# Redesigning a minibinder against a Cohnella helix-turn-helix regulator

Target, a helix-turn-helix transcriptional regulator from Cohnella: MPATDREIDGAAECQSAIEEVLEVIGGKWSFLVIAHLKGSPVRFNELKRRIAGISTQSLAVFLRQLERSGIVRREVFPTLPVTVEYSLTEKGMDYAGLIEAIRRCGIKWRGGAQ

Starting binder, 68 residues: PPPKSAKDERQQKLLNAALNAYEEVFGDGDDDAIFDEFFAFALDAVEELEDDEEAFMAAVEEKLKELQ

Folding the sequences together gives this model.
Amino acid sequence: MPATDREIDGAAECQSAIEEVLEVIGGKWSFLVIAHLKGSPVRFNELKRRIAGISTQSLAVFLRQLERSGIVRREVFPTLPVTVEYSLTEKGMDYAGLIEAIRRCGIKWRGGAQ
Amino acid sequence: PPPKSAKDERQQKLLNAALNAYEEVFGDGDDDAIFDEFFAFALDAVEELEDDEEAFMAAVEEKLKELQ
Repeated sequence: MPATDREIDGAAECQSAIEEVLEVIGGKWSFLVIAHLKGSPVRFNELKRRIAGISTQSLAVFLRQLERSGIVRREVFPTLPVTVEYSLTEKGMDYAGLIEAIRRCGIKWRGGAQ
Repeated sequence: PPPKSAKDERQQKLLNAALNAYEEVFGDGDDDAIFDEFFAFALDAVEELEDDEEAFMAAVEEKLKELQ
């Protein structure tokens, strides 16, 4: 007999949680969007300028997806004209930390470790 | 990314159409304030009008005239 339903559910939940994270950071633009939002709020067109080659439509898609995932916060300020800013949530900051760890690992092993 | 619902797909198609219309009017113009106002409008409109593409695009076209 295979593992019980509870044991299978526990292993499936762990794998599902990991896959959820990987789907976010593995998207073509998602990790660049998250990385460029680290540190300060950014307007849409400024973020677009920071990410070479991204189209308006692609950035809009990824920002909406990240908002829905609770990673990005969108704020509208009643200035004249309207100001709209994007920033990372607490969850988004955790994801930015993961991306930084991936970067460090990649740099460490690219040229060999001392 | 997470799986999209049918609602999300409809909204994304409408938003893409709105962004295409914006680009037809303003081209590669990067007036940040005009874009922010337009995109904020489009996001609100898609929540209210997602089931009525004709009304949504009419609202988009009216907003584009206002911004010109």

The site spanned both helices and strands of the target. The binder's first helix lay along target Thr56, Gln57, Val61, Arg64 and Arg68. Its second helix covered target Phe44 and Ala60 and reached Arg43, Asn45, Arg49, Arg74, Pro81 and Val84.

All structures and binding effects here came from computational prediction, not laboratory measurement. Each trial was compared with the baseline, the best design up to that point.

## Trial 1

The replacements were P2S, D8Y and Q12D. Binder Pro2 had only grazed the target, Asp8 formed a salt bridge with target Arg68, and Gln12 rested on target Val61.

Checked in silico, this looked like an upgrade, and it became the baseline. Ser2 made no lasting contact, Tyr8 lay against target Arg68, and Asp12 paired with target Arg64. Moving the acid one turn along the helix may have suited these arginines, though the three effects could not be separated.

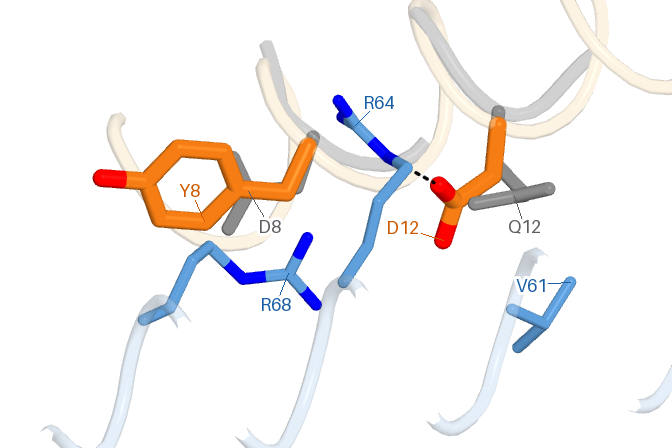
Q12D and D8Y beside target Val61, Arg64 and Arg68, with old side chains gray, new ones orange and target residues blue. Only one of the repeated predictions is pictured each time, with dashes for its possible hydrogen bonds; the text counts only contacts that most of the models share.

## Trial 2

Y8S, D12R and F35A touched both helices. Binder Tyr8 had lain against target Arg68, Asp12 paired with target Arg64, and Phe35 nestled among target Phe44, Asn45 and Thr56.

The binder was predicted to grip far more loosely, and the baseline stayed. The model could no longer place it reliably. Removing two aromatic rings and pointing a positive charge at an arginine were all plausible causes.

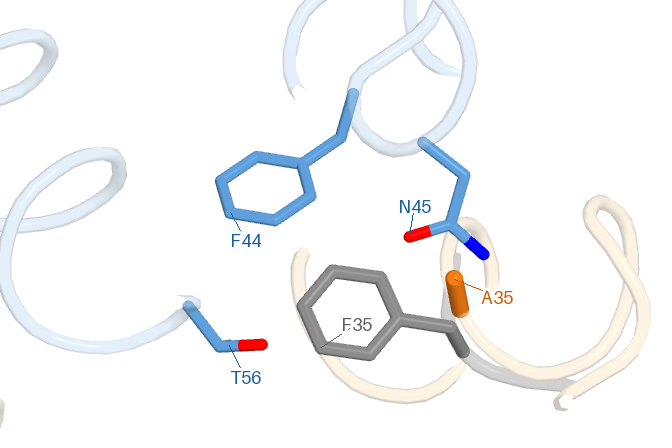
F35A with target Phe44, Asn45 and Thr56.

## Trial 3

This trial combined L19M, N20T and F35Y. Binder Leu19 had covered target Thr56 and Gln57, Asn20 hydrogen-bonded to that glutamine, and Phe35 sat by target Phe44, Asn45 and Thr56.

Predicted binding was much weaker, so the set was dropped. Met19 shifted toward target Ala60, Thr20 hardly reached target Gln57, and Tyr35 kept only target Phe44. Binder Gln11 and Asp12 lost their bonds to target Arg64, with Asp12 turning to target Gln65 and Arg68. Perhaps the added hydroxyl fitted poorly and displaced the binder.

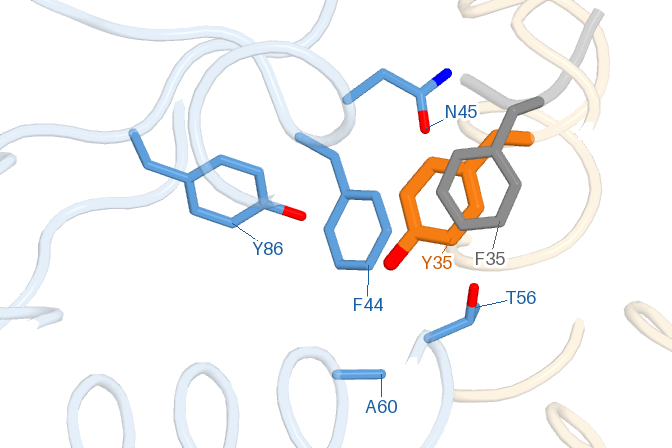
F35Y among target Phe44, Asn45, Thr56, Ala60 and Tyr86.

## Trial 4

L19M, N20K and F35W revisited binder Leu19 and Asn20, both at target Gln57, and Phe35, beside target Phe44.

Computed binding went down, and the baseline stood. Trp35 preserved the phenylalanine's contacts and Met19 added target Ala60, but Lys20 lost the hydrogen bond to target Gln57. Binder Glu23 also let go of target Thr56 and Gln57, suggesting that extra packing could not repay the missing polar bonds.

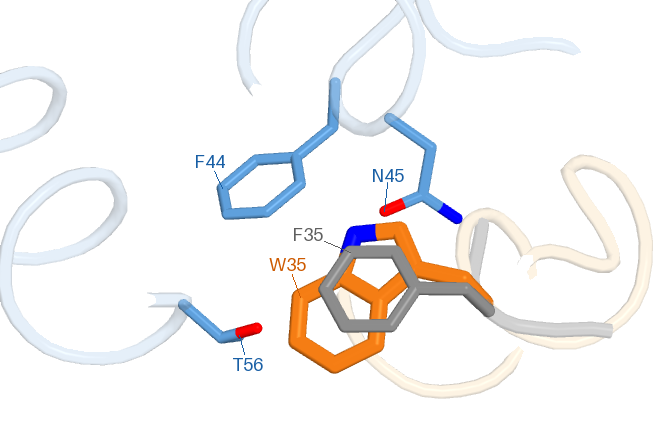
F35W against target Phe44, Asn45 and Thr56.

## Trial 5

The replacements were Y8D, N16H and D32Q. Binder Tyr8 had touched target Arg68, Asn16 leaned on target Gln57, and Asp32 bonded to target Asn45 and Arg49.

In silico this was a large downgrade, and it was discarded. Asp8 regained its salt bridge and His16 hydrogen-bonded to target Gln57, but neutral Gln32 merely rested against target Arg43 and Asn45. Binder Glu23 lost both hydrogen bonds and Leu19 left target Thr56, so the histidine may have unsettled its neighbours.

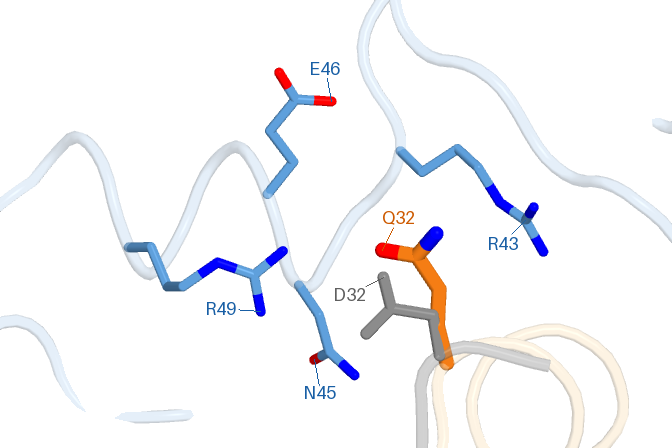
D32Q near target Arg43, Asn45, Glu46 and Arg49.

## Trial 6

N16D, D36Y and A40Y went in together. Binder Asn16 had contacted target Gln57, Asp36 paired with target Arg43 and touched Val84, and Ala40 just brushed target Arg74 and Val84.

The modelled grip was far looser, with no dependable binding arrangement, and nothing was kept. Two tyrosines a turn apart may have crowded the target's strands while sacrificing a salt bridge.

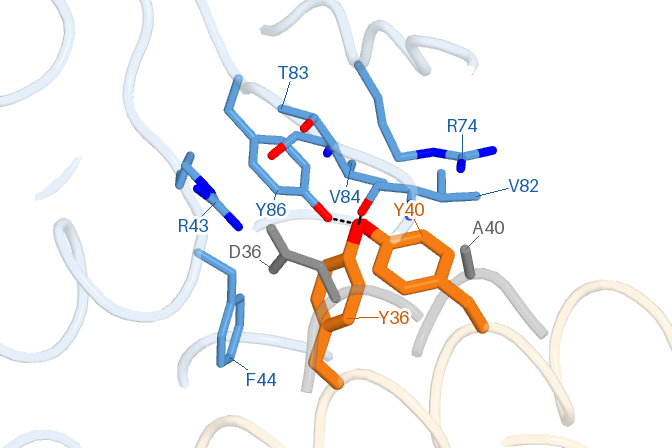
D36Y and A40Y facing target Arg43, Arg74, Val84 and nearby residues.

## Trial 7

Q11V, D12N and E23Y all fell in the first helix. Binder Gln11 and Asp12 had bonded to target Arg64, and Glu23 to target Thr56 and Gln57.

The additions were expected to weaken binding greatly, and the baseline remained. The binder's position became uncertain, probably because polar anchors were removed at both ends of the helix's contact surface.

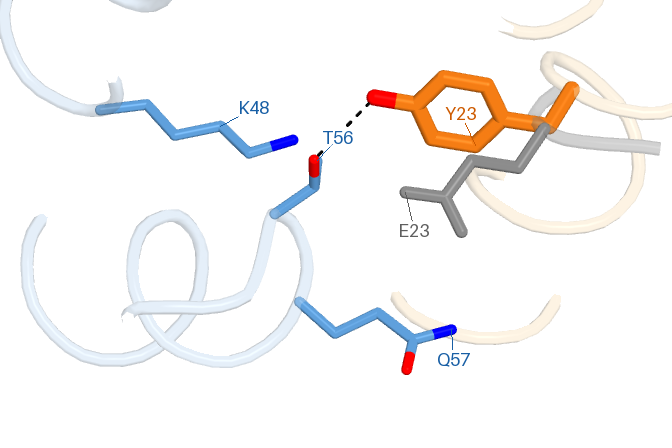
E23Y near target Lys48, Thr56 and Gln57.

## Trial 8

This set was Y8W, N16S and L19F. Binder Tyr8 had lain on target Arg68, while Asn16 and Leu19 flanked target Gln57, the leucine also touching Thr56.

Predicted binding fell sharply, and the set was abandoned. All three kept their partners and Phe19 added target Ala60, but binder Glu23 lost its bond to target Gln57. Bulk at position 19 may have interfered, although the contacts hardly explained so large a drop.

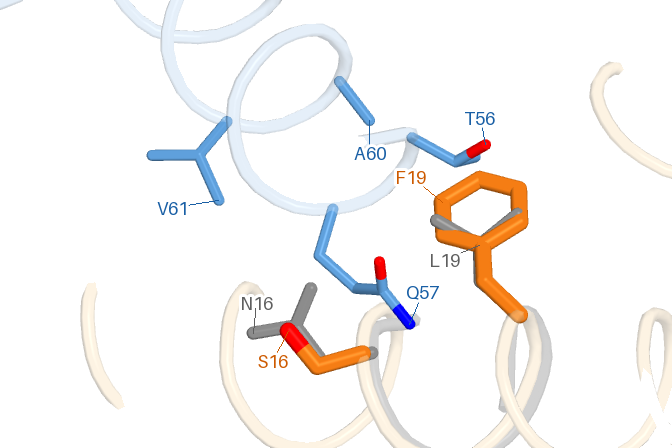
L19F and N16S beside target Thr56, Gln57, Ala60 and Val61.

## Trial 9

Q11Y, D12Y and N16S replaced binder Gln11 and Asp12, both bonded to target Arg64, and Asn16, next to target Gln57.

The calculation showed a large downgrade, leaving the baseline unchanged. Tyr11 only skimmed the target's arginines, Tyr12 settled on target Val61, and Ser16 scarcely reached target Gln57. Binder Glu47 picked up target Arg64, but Glu23 lost both hydrogen bonds. The rings seemed poor substitutes for compact polar partners.

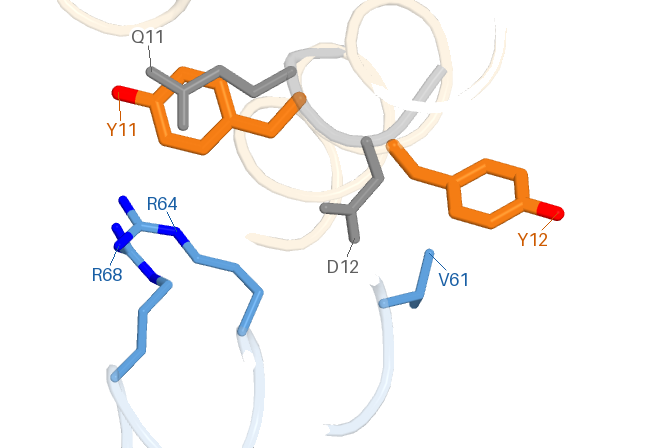
D12Y and Q11Y with target Val61, Arg64 and Arg68.

## Trial 10

The replacements were L15I, N16V and A40H. Binder Leu15 had rested on target Arg64 and Asn16 on target Gln57, while Ala40 fell just short of firm contact with target Arg74 and Val84.

This binder was predicted to grip more tightly and became the baseline. Ile15 and Val16 kept the same partners, His40 reached target Val76, and binder Asp12 gained a second salt bridge, to target Arg68. Together they apparently extended the interface without disturbing its polar bonds.

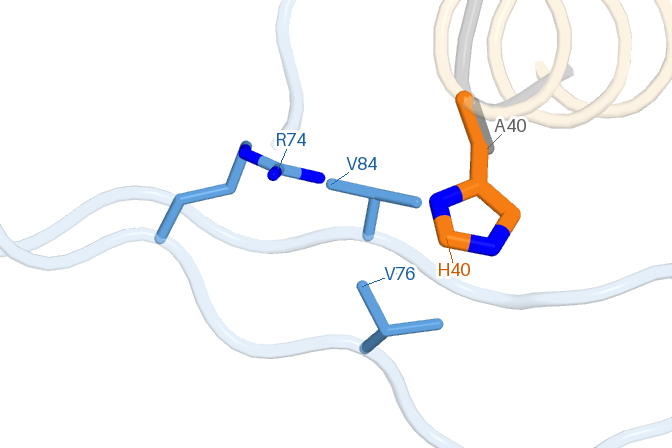
A40H beside target Arg74, Val76 and Val84.

## Trial 11

This trial combined D31L, D36I and E37Y. Binder Asp31 had no persistent contact, Asp36 engaged target Arg43 and Val84, and Glu37 grazed target Pro81 and Val82.

Predicted binding was much weaker, and all three were dropped. Leu31 and Tyr37 gained essentially nothing, and Ile36 retained only target Val84. Binder Asp32 also lost target Arg49, while Glu23 and Phe35 each lost a partner. Stripping three acids near a positive patch was the likely problem.

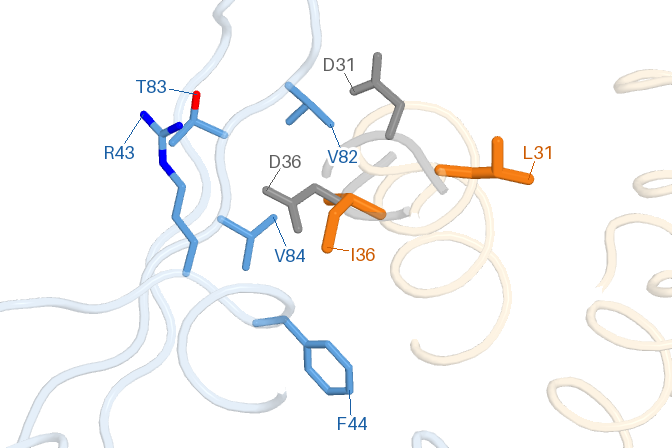
D36I and D31L with target Arg43, Phe44, Val82, Thr83 and Val84.

## Trial 12

E23D, D32E and L43F came next. Binder Glu23 had bonded to target Thr56 and Gln57, Asp32 to target Asn45 and Arg49, and Leu43 touched target Arg64 and Arg74.

Computed binding declined, so the baseline held. The shorter Asp23 reached only target Gln57. Glu32 paired with target Arg43 and Arg49 but gave up the Asn45 hydrogen bond, and Phe43 kept the leucine's partners. Binder His40 gained a bond to target Arg74, while Phe35 and Asp36 lost packing. Side-chain length evidently could matter even with charge conserved.

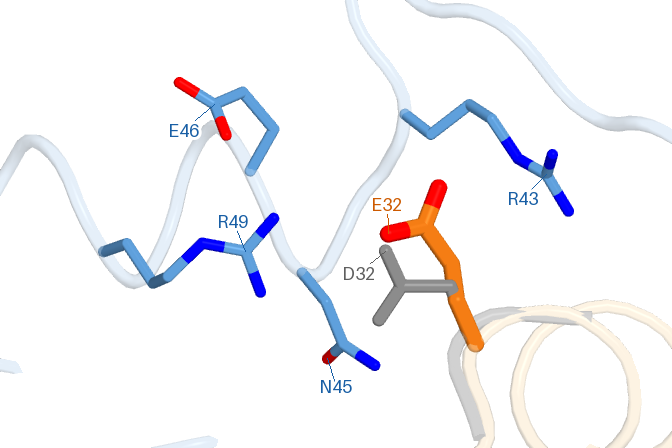
D32E among target Arg43, Asn45, Glu46 and Arg49.

## Trial 13

The replacements were Y8H, D32S and E37Q. Binder Tyr8 had lain on target Arg68, Asp32 held target Asn45 and Arg49, and Glu37 brushed target Pro81 and Val82.

In silico it looked like a wash, and the baseline was retained. His8 hydrogen-bonded to target Arg68, Gln37 settled on target Pro81, and Ser32 made little contact. Binder Asp30 took over the salt bridge to target Arg49, which may have cushioned the loss of Asp32.

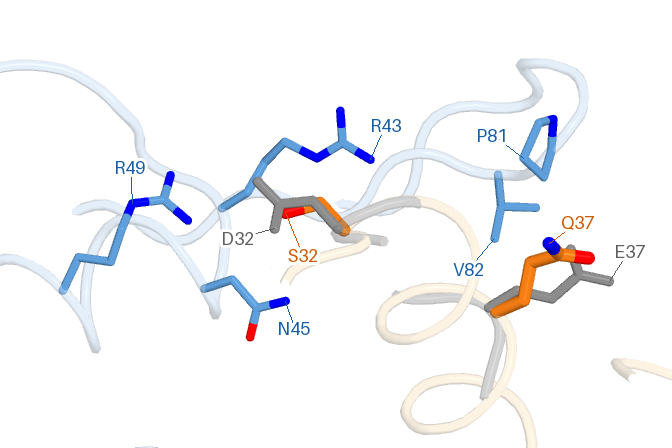
D32S and E37Q near target Arg43, Asn45, Arg49, Pro81 and Val82.

## Trial 14

I15F, A33M and F39I altered three nonpolar contacts: binder Ile15 on target Arg64, Ala33 on target Pro81, and Phe39 on target Phe44 and Ala60.

The predicted grip loosened greatly, and the set was rejected. Phe15 moved to target Ala60, Met33 stayed on target Pro81, and Ile39 lost both partners, merely grazing target Tyr86. New backbone hydrogen bonds involving binder Asp32 and Asp36 apparently could not offset the disrupted central packing.

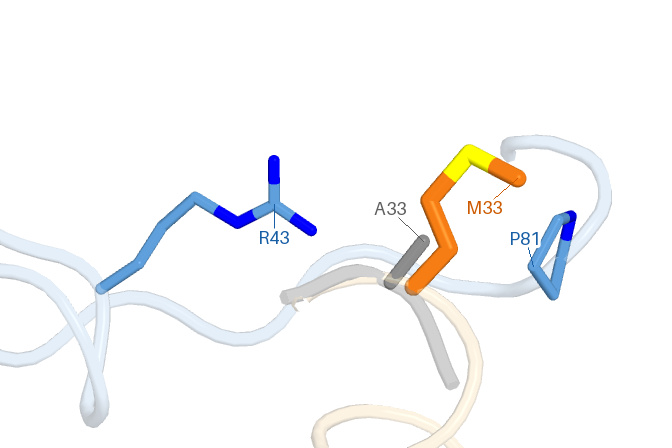
A33M beside target Arg43 and Pro81.

## Trial 15

Y8E, Q11E and A33D introduced acids where binder Tyr8 had touched target Arg68, Gln11 bonded to target Arg64, and Ala33 met target Pro81.

Predicted binding was about the same, so the baseline stayed. Glu8, Glu11 and Asp33 formed salt bridges with target Arg68, Arg64 and Arg43, respectively, and binder Asp36 bonded to the backbone of target Val84. Each arginine already had an acidic partner, perhaps leaving little to gain.

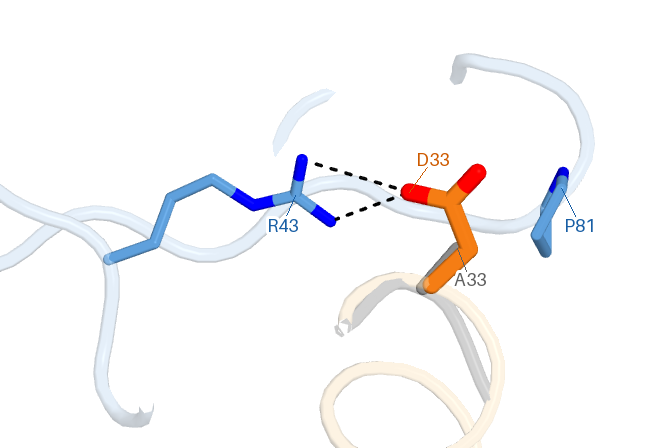
A33D beside target Arg43 and Pro81.

## Trial 16

This set was L19I, A33D and F39L. Binder Leu19 had covered target Thr56 and Gln57, Ala33 touched target Pro81, and Phe39 spanned target Phe44 and Ala60.

Computed binding stayed roughly level, and the baseline was kept. Ile19 preserved both contacts, and Asp33 again paired with target Arg43. Leu39 lost target Ala60 but, unlike isoleucine earlier, still reached target Phe44, which may be why it was tolerated.

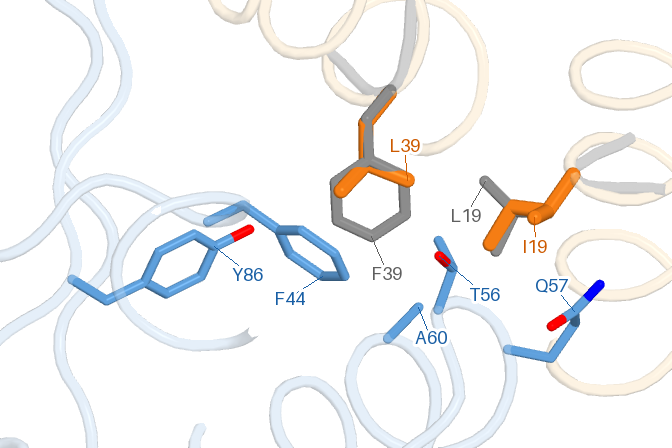
L19I and F39L among target Phe44, Thr56, Gln57, Ala60 and Tyr86.

## What this target wants

The best design came from trial 10 and carried P2S, D8Y, Q12D, L15I, N16V and A40H. It was predicted to bind better than the starting binder, with a confidently modelled interface.

Final binder: PSPKSAKYERQDKLIVAALNAYEEVFGDGDDDAIFDEFFHFALDAVEELEDDEEAFMAAVEEKLKELQ

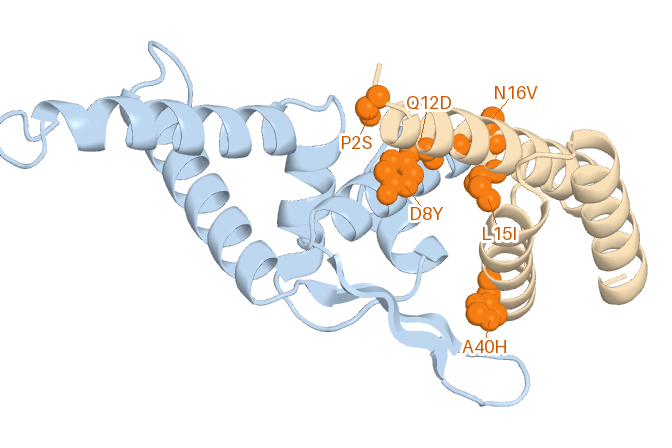
The final complex, with the target pale blue, the binder pale orange and side chains changed from the start as orange spheres.

The predictions favored a nonpolar centre bordered by acids, though grouped replacements make each preference an inference. In the centre, they favored binder Phe35 and either phenylalanine or leucine at 39 against target Phe44. Medium-sized aliphatic residues suited binder positions 15 and 19, with valine at 16 and histidine at 40 reaching target Val76.

Around the edge, they favored binder Asp12 for target Arg64 and Arg68, Asp36 for target Arg43, and an acid at 32 or 30 for target Arg49. Binder Asn20 and Glu23 suited target Gln57, with the glutamate long enough to reach Thr56 too. Binder positions 8 and 33 allowed more variety, and position 11 accepted glutamine or glutamate.

The modelled results argued against removing the acids at binder positions 12 and 36, putting rings at 11, 15 or 19, or disturbing Phe35 and the hydrogen bonds of Glu23. Extra salt bridges to arginines that were already paired brought no predicted gain.